User: What is the target, and where is its site?

Advisor: It is a carrier domain-containing protein from Paenibacillus. The site is a mostly helical surface mixing hydrophobic and polar side chains.

User: Here is the target, possibly a single domain of that protein: MGGNFLTDIGEWEAKIREVLRQHFKLFVPVEELAPDAELLYNGLNSVDFINLVVEIEKEFSLRVDAADLKLDNFKSISEILNFISYQKEKAGIHAVGGSD

The starting binder is a 93-residue minibinder: MIDPKELFNYFMQAIFLIRRDGMTPSEAIDYLEEQGGEGDDIEYLEKQIEELKEAREESEDEEYKIILGSRIEALEFFLELLKEAKKKKKKKK

Predicted complex (target, then binder):
């Protein structure tokens, strides 16, 4: 039973919650935050989203295009999970050839 | 029809280019315009800021007022960046 997609999502969620806990001040404990709760209404201010993207790039070894930065992609933990899945798929498609 | 999120998305993208890629404000705005971005209309941005200020004044929710204030401040900073970027383009006449 190798890497399971559902198992990977659970591990990614834990990483996202750890990023939120370590780098941002939310109104509620991160462990109590529902996956669909809006982060903007739970203490993550507008500037924090930029810093959050930087931390996600570090934790998931991603390079996010600026054009993909849309507030709706980071509204909740669930949206961030979808965003990471999209970015990993995009990176896999574009991994051939290297740019350097 | 009011969509301050689209303007805020454009702002997030511009600041990200400045912070991660080391672009100047003018370079970041030029790049986003080349990608088809539509957030550089100063009059439209000014209108959106005023609508947010009105919503803030009308709200009785103190936390929502704080969130709106943060958005207003960010968009006013972005408005200043756009004005500076457009000044530099005028020098090329």
């Amino acid at each position: 039973m190798g890497g399971n997609f559902l198992t990977d999502i659970g591990e990614w969620e834990a990483k996202i919650r750890e990023v939120l806990r370590q780098h941002f001040k939310l109104f509620v404990p991160v462990e109590e935050l529902a996956p669909d709760a809006e982060l903007l209404y739970n203490g993550l201010n507008s500037v924090d989203f930029i810093n959050l993207v930087v931390e996600i790039e570090k934790e998931f070894s991603l390079r996010v295009d600026a054009a993909d930065l849309k507030l709706d992609n980071f509204k909740s933990i669930s949206e961030i999970l979808n965003f990471i899945s999209y970015q990993k798929e995009k990176a896999g498609i574009h991994a051939v050839g290297g740019s350097d | 029809m009011i969509d301050p999120k689209e303007l805020f998305n454009y702002f997030m993208q511009a600041i990200f280019l400045i912070r991660r890629d080391g672009m100047t404000p003018s370079e970041a705005i030029d790049y986003l315009e080349e990608q088809g971005g539509e957030g550089d209309d100063i009059e439209y941005l000014e209108k959106q800021i005023e609508e947010l200020k009105e919503a803030r004044e009308e709200s009785e929710d103190e936390e929502y007022k704080i969130i709106l204030g943060s958005r207003i401040e960010a968009l006013e900073f972005f408005l200043e960046l756009l004005k500076e970027a457009k000044k530099k383009k005028k020098k090329k006449k």

How are mutations judged?

Advisor: Each trial is compared with the parent, the best design so far. All structures and binding verdicts come from computation, not measurement. Mutated residues are the binder's, and the residues they touch are the target's.

User: The starting design has no reliable pose, so its contacts are unknown. What about leucine in place of Met12, in helix 1?

Advisor: Predicted affinity increases, making this the parent. Leu12 rests against Ile50 and Leu71, where its branched, less flexible side chain probably suits the hydrophobic surface.

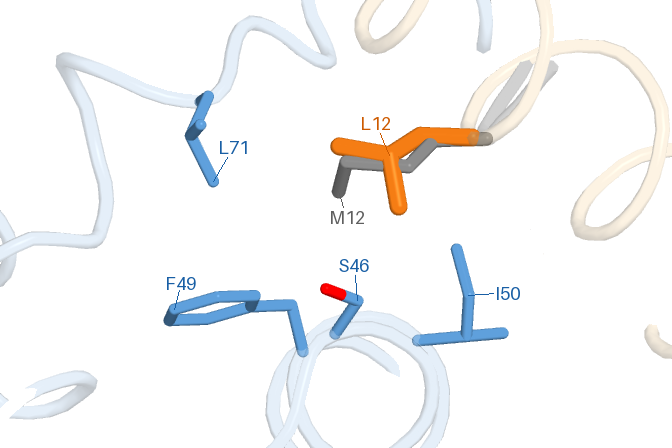
Leucine in place of Met12 near target Ile50 and Leu71, with the old side chain gray, the new orange and target residues blue. Each close-up shows one of several predicted models, with close polar atoms joined by dashes; the text follows the consensus of the predictions, so the two can differ.

User: Arg19 hydrogen-bonds to Asn51, and Glu63 in helix 4 grazes Phe27. What if both become lysine?

Advisor: Predicted binding is stronger, and both stay. Lys19 only brushes Ile50, and Lys63 Tyr41. Such light contacts don't explain the gain.

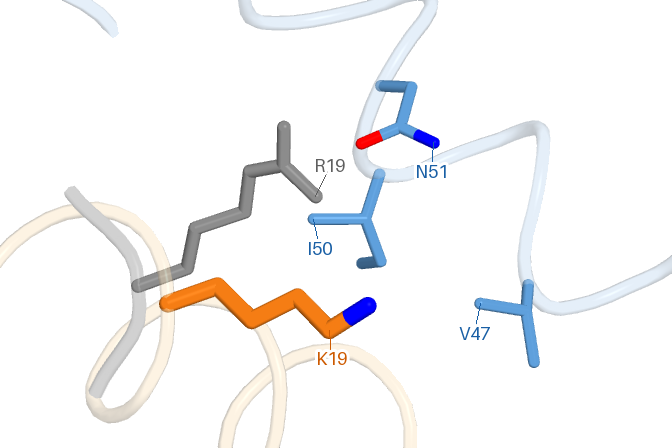
Lysine in place of Arg19, with target Val47, Ile50 and Asn51.

User: Next come aspartate in place of Asn9, threonine in place of Phe11, valine in place of Ser70 and phenylalanine in place of Arg71. Asn9 touches Lys70 and bonds to Leu71's backbone, while Phe11 has no lasting contact. Ser70 hydrogen-bonds to Ser46, and Arg71 skims Leu40 and Ser46.

Advisor: The calculation favors the set, which carries forward. Asp9 keeps the old contacts, Thr11 makes none, Val70 meets Leu40 and Ser46, and Phe71 covers the target's Leu71. Added hydrophobic packing may outweigh contacts lost at binder Lys5, Leu12 and Ile67, but no single mutation can be credited.

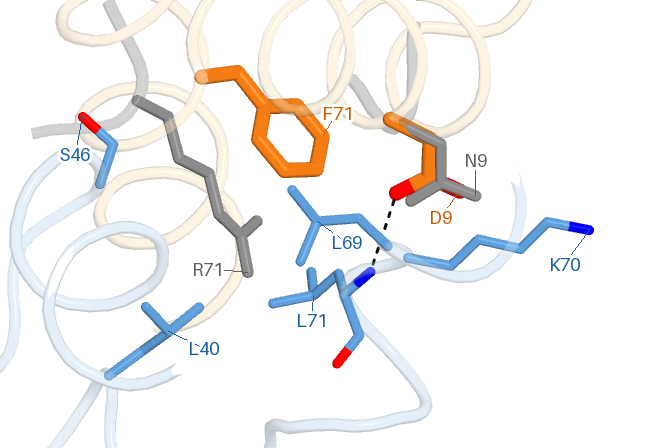
Aspartate in place of Asn9 and phenylalanine in place of Arg71, with target Ser46, Lys70 and Leu71.

User: What about leucine in place of Phe16, which touches Val53, Ala66 and Leu69, with valine in place of Ile18, which has no partner?

Advisor: Predicted affinity is about the same, so the parent stands. Leu16 trades Val53 for Ile50, and Val18 makes no contact. An aromatic ring seems unnecessary at 16.

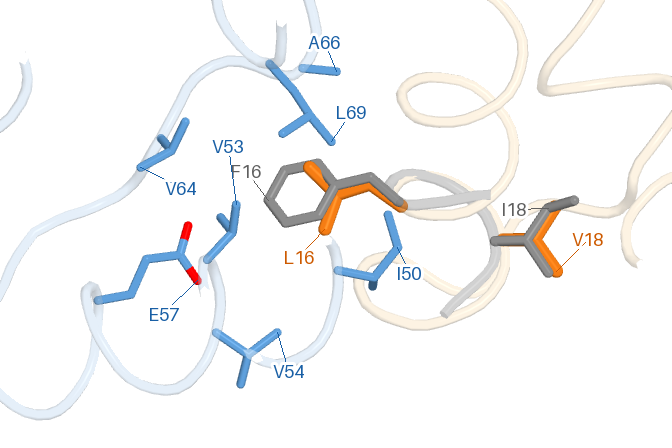
Leucine in place of Phe16 and valine in place of Ile18, with target Ile50, Val53, Ala66 and Leu69.

User: And valine in place of Leu17, with phenylalanine in place of Arg20? Leu17 lies on Ala66. Arg20 forms a salt bridge with Glu57 and bonds to Val64's backbone, though it sits near the like-charged Arg63.

Advisor: The pair is expected to reduce affinity and is dropped. Val17 hardly reaches Ala66, and Phe20 lies on Ile50 and Val54. That packing probably cannot replace arginine's polar bonds.

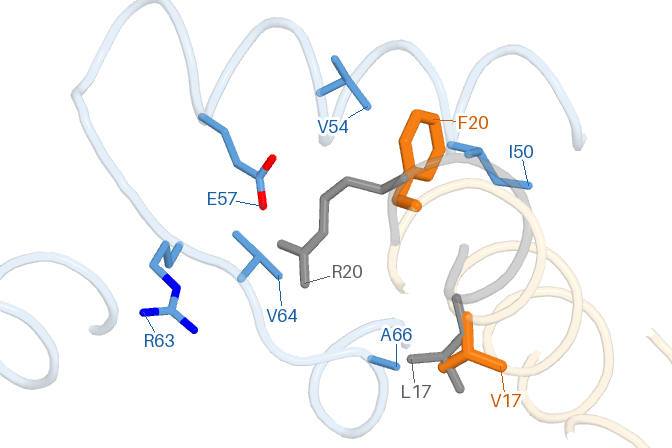
Phenylalanine in place of Arg20 and valine in place of Leu17, with target Glu57, Val64 and Ala66.

User: Phe8 touches Ser46 and Leu71, and Phe71 touches that same leucine. What about asparagine in place of Phe8 and serine in place of Phe71?

Advisor: This is a poorer predicted binder. Neither small polar residue holds a contact. Binder Leu12 regains the target's Leu71, but apparently cannot make up for both rings.

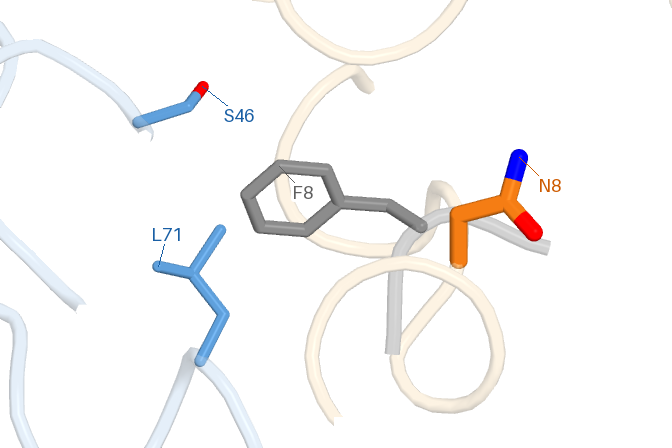
Asparagine in place of Phe8, with target Ser46 and Leu71.

User: Leucine in place of Phe16 returns, now with lysine in place of Ile67, which rests on Tyr41. What happens?

Advisor: Predicted affinity increases, and both join the parent. Leu16 again meets Ile50, Ala66 and Leu69, while Lys67 brushes Leu40 and Tyr41. The earlier neutral result hints at lysine or the combination, though the contacts give no clear reason.

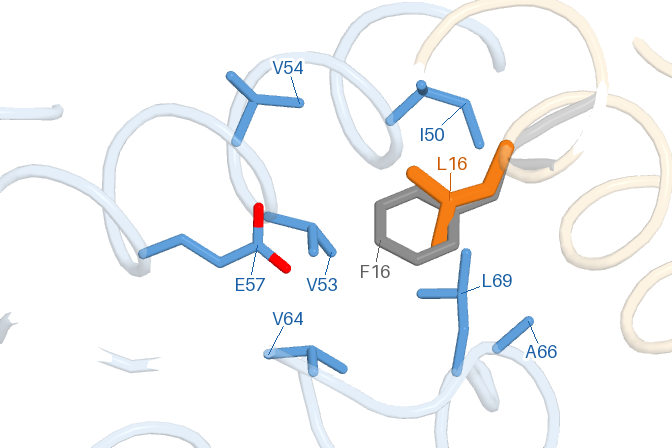
Leucine in place of Phe16, with target Ile50, Ala66 and Leu69.

User: Ala74's backbone hydrogen-bonds to Ser46. How does tyrosine in place of Ala74 fare?

Advisor: The calculation disfavors it. Tyr74 bonds to Ser46's backbone and presses on Ser46, Phe49 and Ile50. Other contacts shift, with binder Leu12 losing Ile50 and binder Ile66 losing Tyr41, so the large ring may disturb how the helices sit.

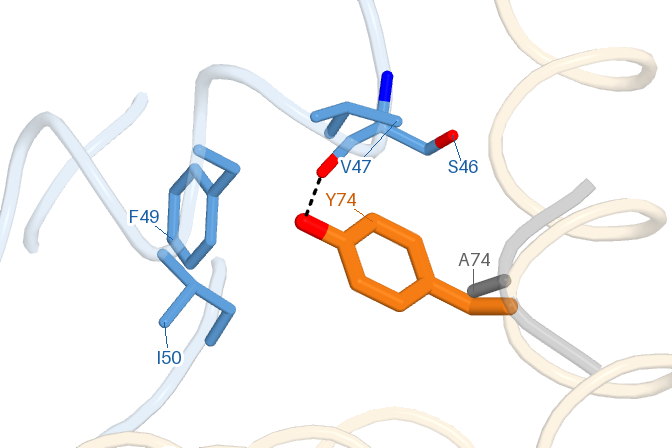
Tyrosine in place of Ala74, with target Ser46, Phe49 and Ile50.

User: What about serine in place of Phe8, which lies on Leu71, and threonine in place of Arg20, which reaches Glu57, Arg63 and Val64?

Advisor: Predicted binding is far weaker, with no dependable pose. These short side chains probably give up a hydrophobic anchor and a polar one together.

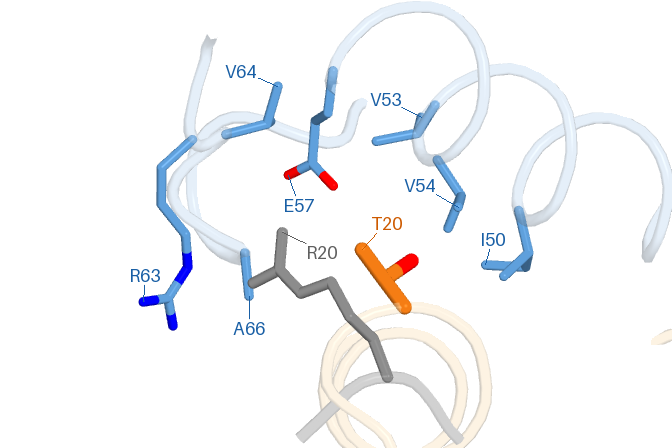
Threonine in place of Arg20, overlaid on the parent's pose, with target Glu57, Arg63 and Val64.

User: Next are serine in place of Met1, in a loop, and threonine in place of Leu45, in helix 3. Neither old residue has a steady target contact.

Advisor: They are expected to enhance affinity and are kept. Neither new residue engages the target, but binder Lys63 gains a backbone hydrogen bond to Tyr41. Any effect is presumably indirect.

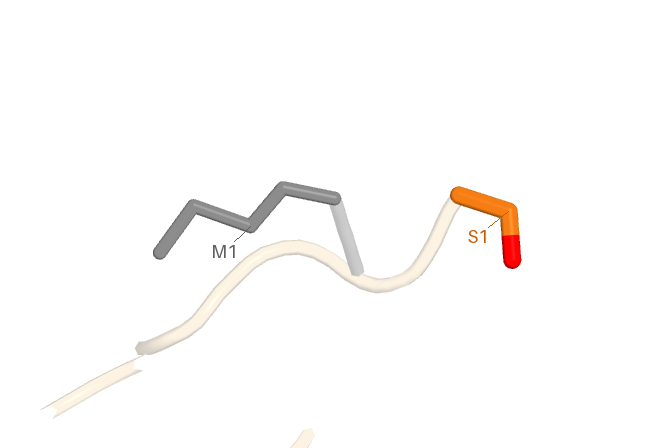
Serine in place of Met1, with the old binder overlaid on the new pose and no target residue nearby.

User: And glutamine in place of Glu73, which grazes Asn45 and Ser46, with tyrosine in place of Phe78, which has no partner?

Advisor: Predicted affinity decreases. Gln73 hydrogen-bonds to Ser46, and Tyr78 makes no contact. Binder Lys5, Lys63 and Phe77 lose interactions, which may outweigh the new bond.

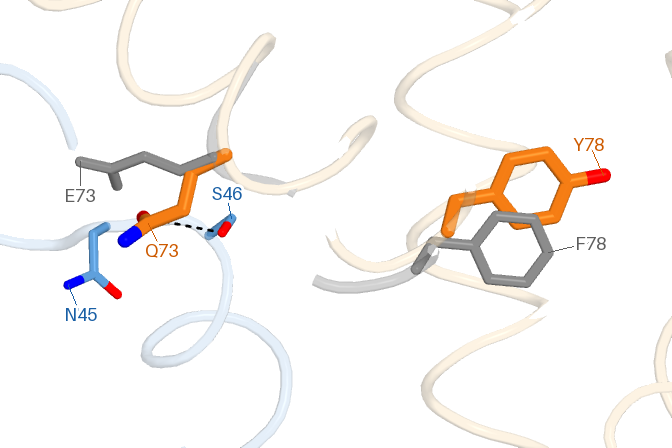
Glutamine in place of Glu73 and tyrosine in place of Phe78, with target Asn45 and Ser46.

User: Now take asparagine in place of Gln13, methionine in place of Leu16, and histidine in place of both Lys63 and Glu73. Gln13 touches Ala66 and Ala67 and bonds to Leu69's backbone. Leu16 meets Ile50, Ala66 and Leu69, Lys63 holds Tyr41, and Glu73 skims Asn45 and Ser46.

Advisor: This is a much poorer predicted binder, lacking a trustworthy pose. Asparagine may be too short for the backbone bond, but any of the mutations could contribute.

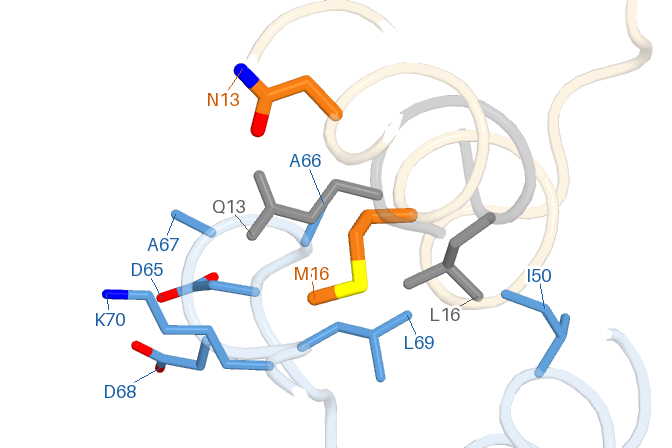
Methionine in place of Leu16 and asparagine in place of Gln13, overlaid on the parent's pose, with target Ile50, Ala66 and Leu69.

User: What about glutamine in place of Glu73, beside Asn45 and Ser46, with histidine in place of Gln35, a loop residue without contacts?

Advisor: Predicted binding hardly changes, and the parent stays. His35 has no partner and Gln73 only grazes the same residues, so the charge at 73 seems unimportant.

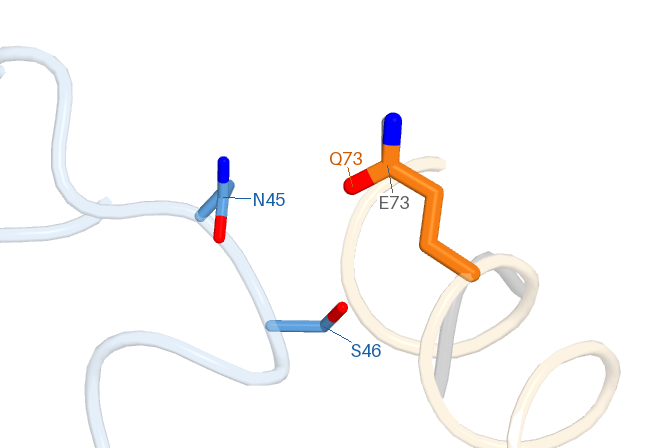
Glutamine in place of Glu73, with target Asn45 and Ser46.

User: And that same glutamine with arginine in place of Lys65, which has no steady contact?

Advisor: The calculation shows no real preference, so neither is kept. Arg65 stays unengaged and Gln73's contacts remain light, which probably leaves the interface much as it was.

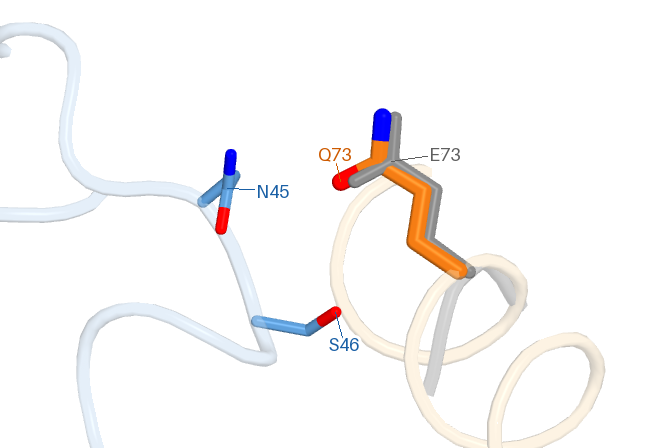
Glutamine in place of Glu73, beside target Asn45 and Ser46.

User: Next are phenylalanine in place of Ile15, glutamine in place of Asp21, tyrosine in place of Ile66 and phenylalanine in place of Lys67. The old residues touch Ile50, Arg63 (by a salt bridge), Tyr41 and Leu40, respectively.

Advisor: The set is strongly disfavored by the calculation, and no reliable pose emerges. The rings may crowd the interface, while glutamine lacks the charge for the salt bridge.

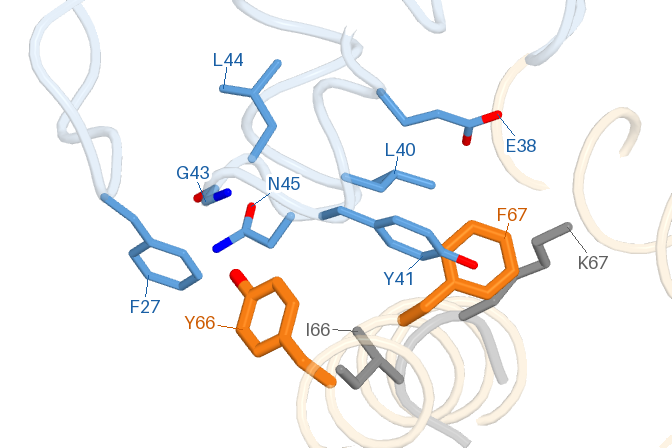
Tyrosine in place of Ile66 and phenylalanine in place of Lys67, with target Leu40 and Tyr41.

User: What about tryptophan in place of Phe8, on Leu71, and alanine in place of Ile15, on Ile50?

Advisor: Predicted affinity decreases sharply. Both keep their partners, but binder Lys5 loses Leu71, and binder Lys63 and Ile66 lose Tyr41. Enlarging one side chain while shrinking another may shift the fit.

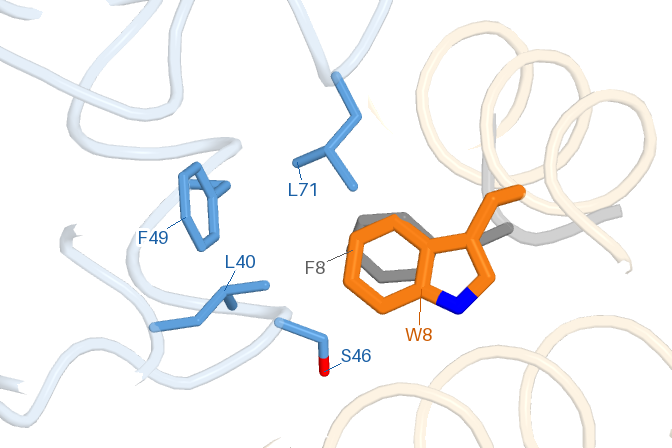
Tryptophan in place of Phe8, with target Ser46, Phe49 and Leu71.

User: How does tyrosine in place of Phe78, which has no target partner, do alone?

Advisor: Predicted binding is weaker. Tyr78 makes no contact either. Binder Lys67 gains a salt bridge to Glu38, but binder Lys63 and Ile66 lose Tyr41. The added hydroxyl may disturb the binder's own packing, which could also explain the earlier loss alongside Gln73.

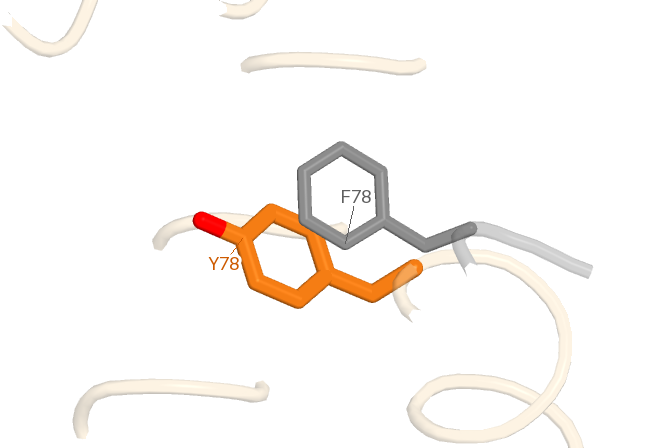
Tyrosine in place of Phe78, with the old binder overlaid on the new pose and no target residue nearby.

User: Which design comes out best?

Advisor: The parent that gained Ser1 and Thr45 is a far better predicted binder than the start, with a confidently modelled interface: SIDPKELFDYTLQAILLIKRDGMTPSEAIDYLEEQGGEGDDIEYTEKQIEELKEAREESEDEKYKIKLGVFIEALEFFLELLKEAKKKKKKKK

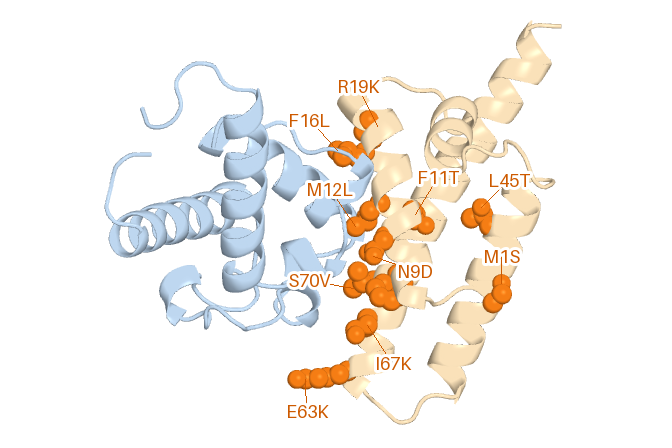
The final complex, with the target pale blue, the binder pale orange and side chains that differ from the start as orange spheres.

User: What does this target want from a binder?

Advisor: The predictions favor hydrophobic side chains from helices 1 and 4 over the target's Ile50, Leu69 and Leu71: binder Leu12, Ile15 and Leu16, with phenylalanines at 8 and 71. Polar bonds border that patch. Binder Asp9 and Gln13 bond to the target's backbone, while binder Lys5, Arg20 and Asp21 pair with Asp72, Glu57 and Arg63, respectively. Binder Lys63, Ile66 and Lys67 cover Tyr41 and Leu40, and binder Val70 and a small Ala74 sit against Ser46.

The predictions disfavor tyrosine at 74 or 78. They also disfavor variants that replace Phe8 or Arg20, or add rings at 15, 66 and 67, though those mutations only appear in combinations.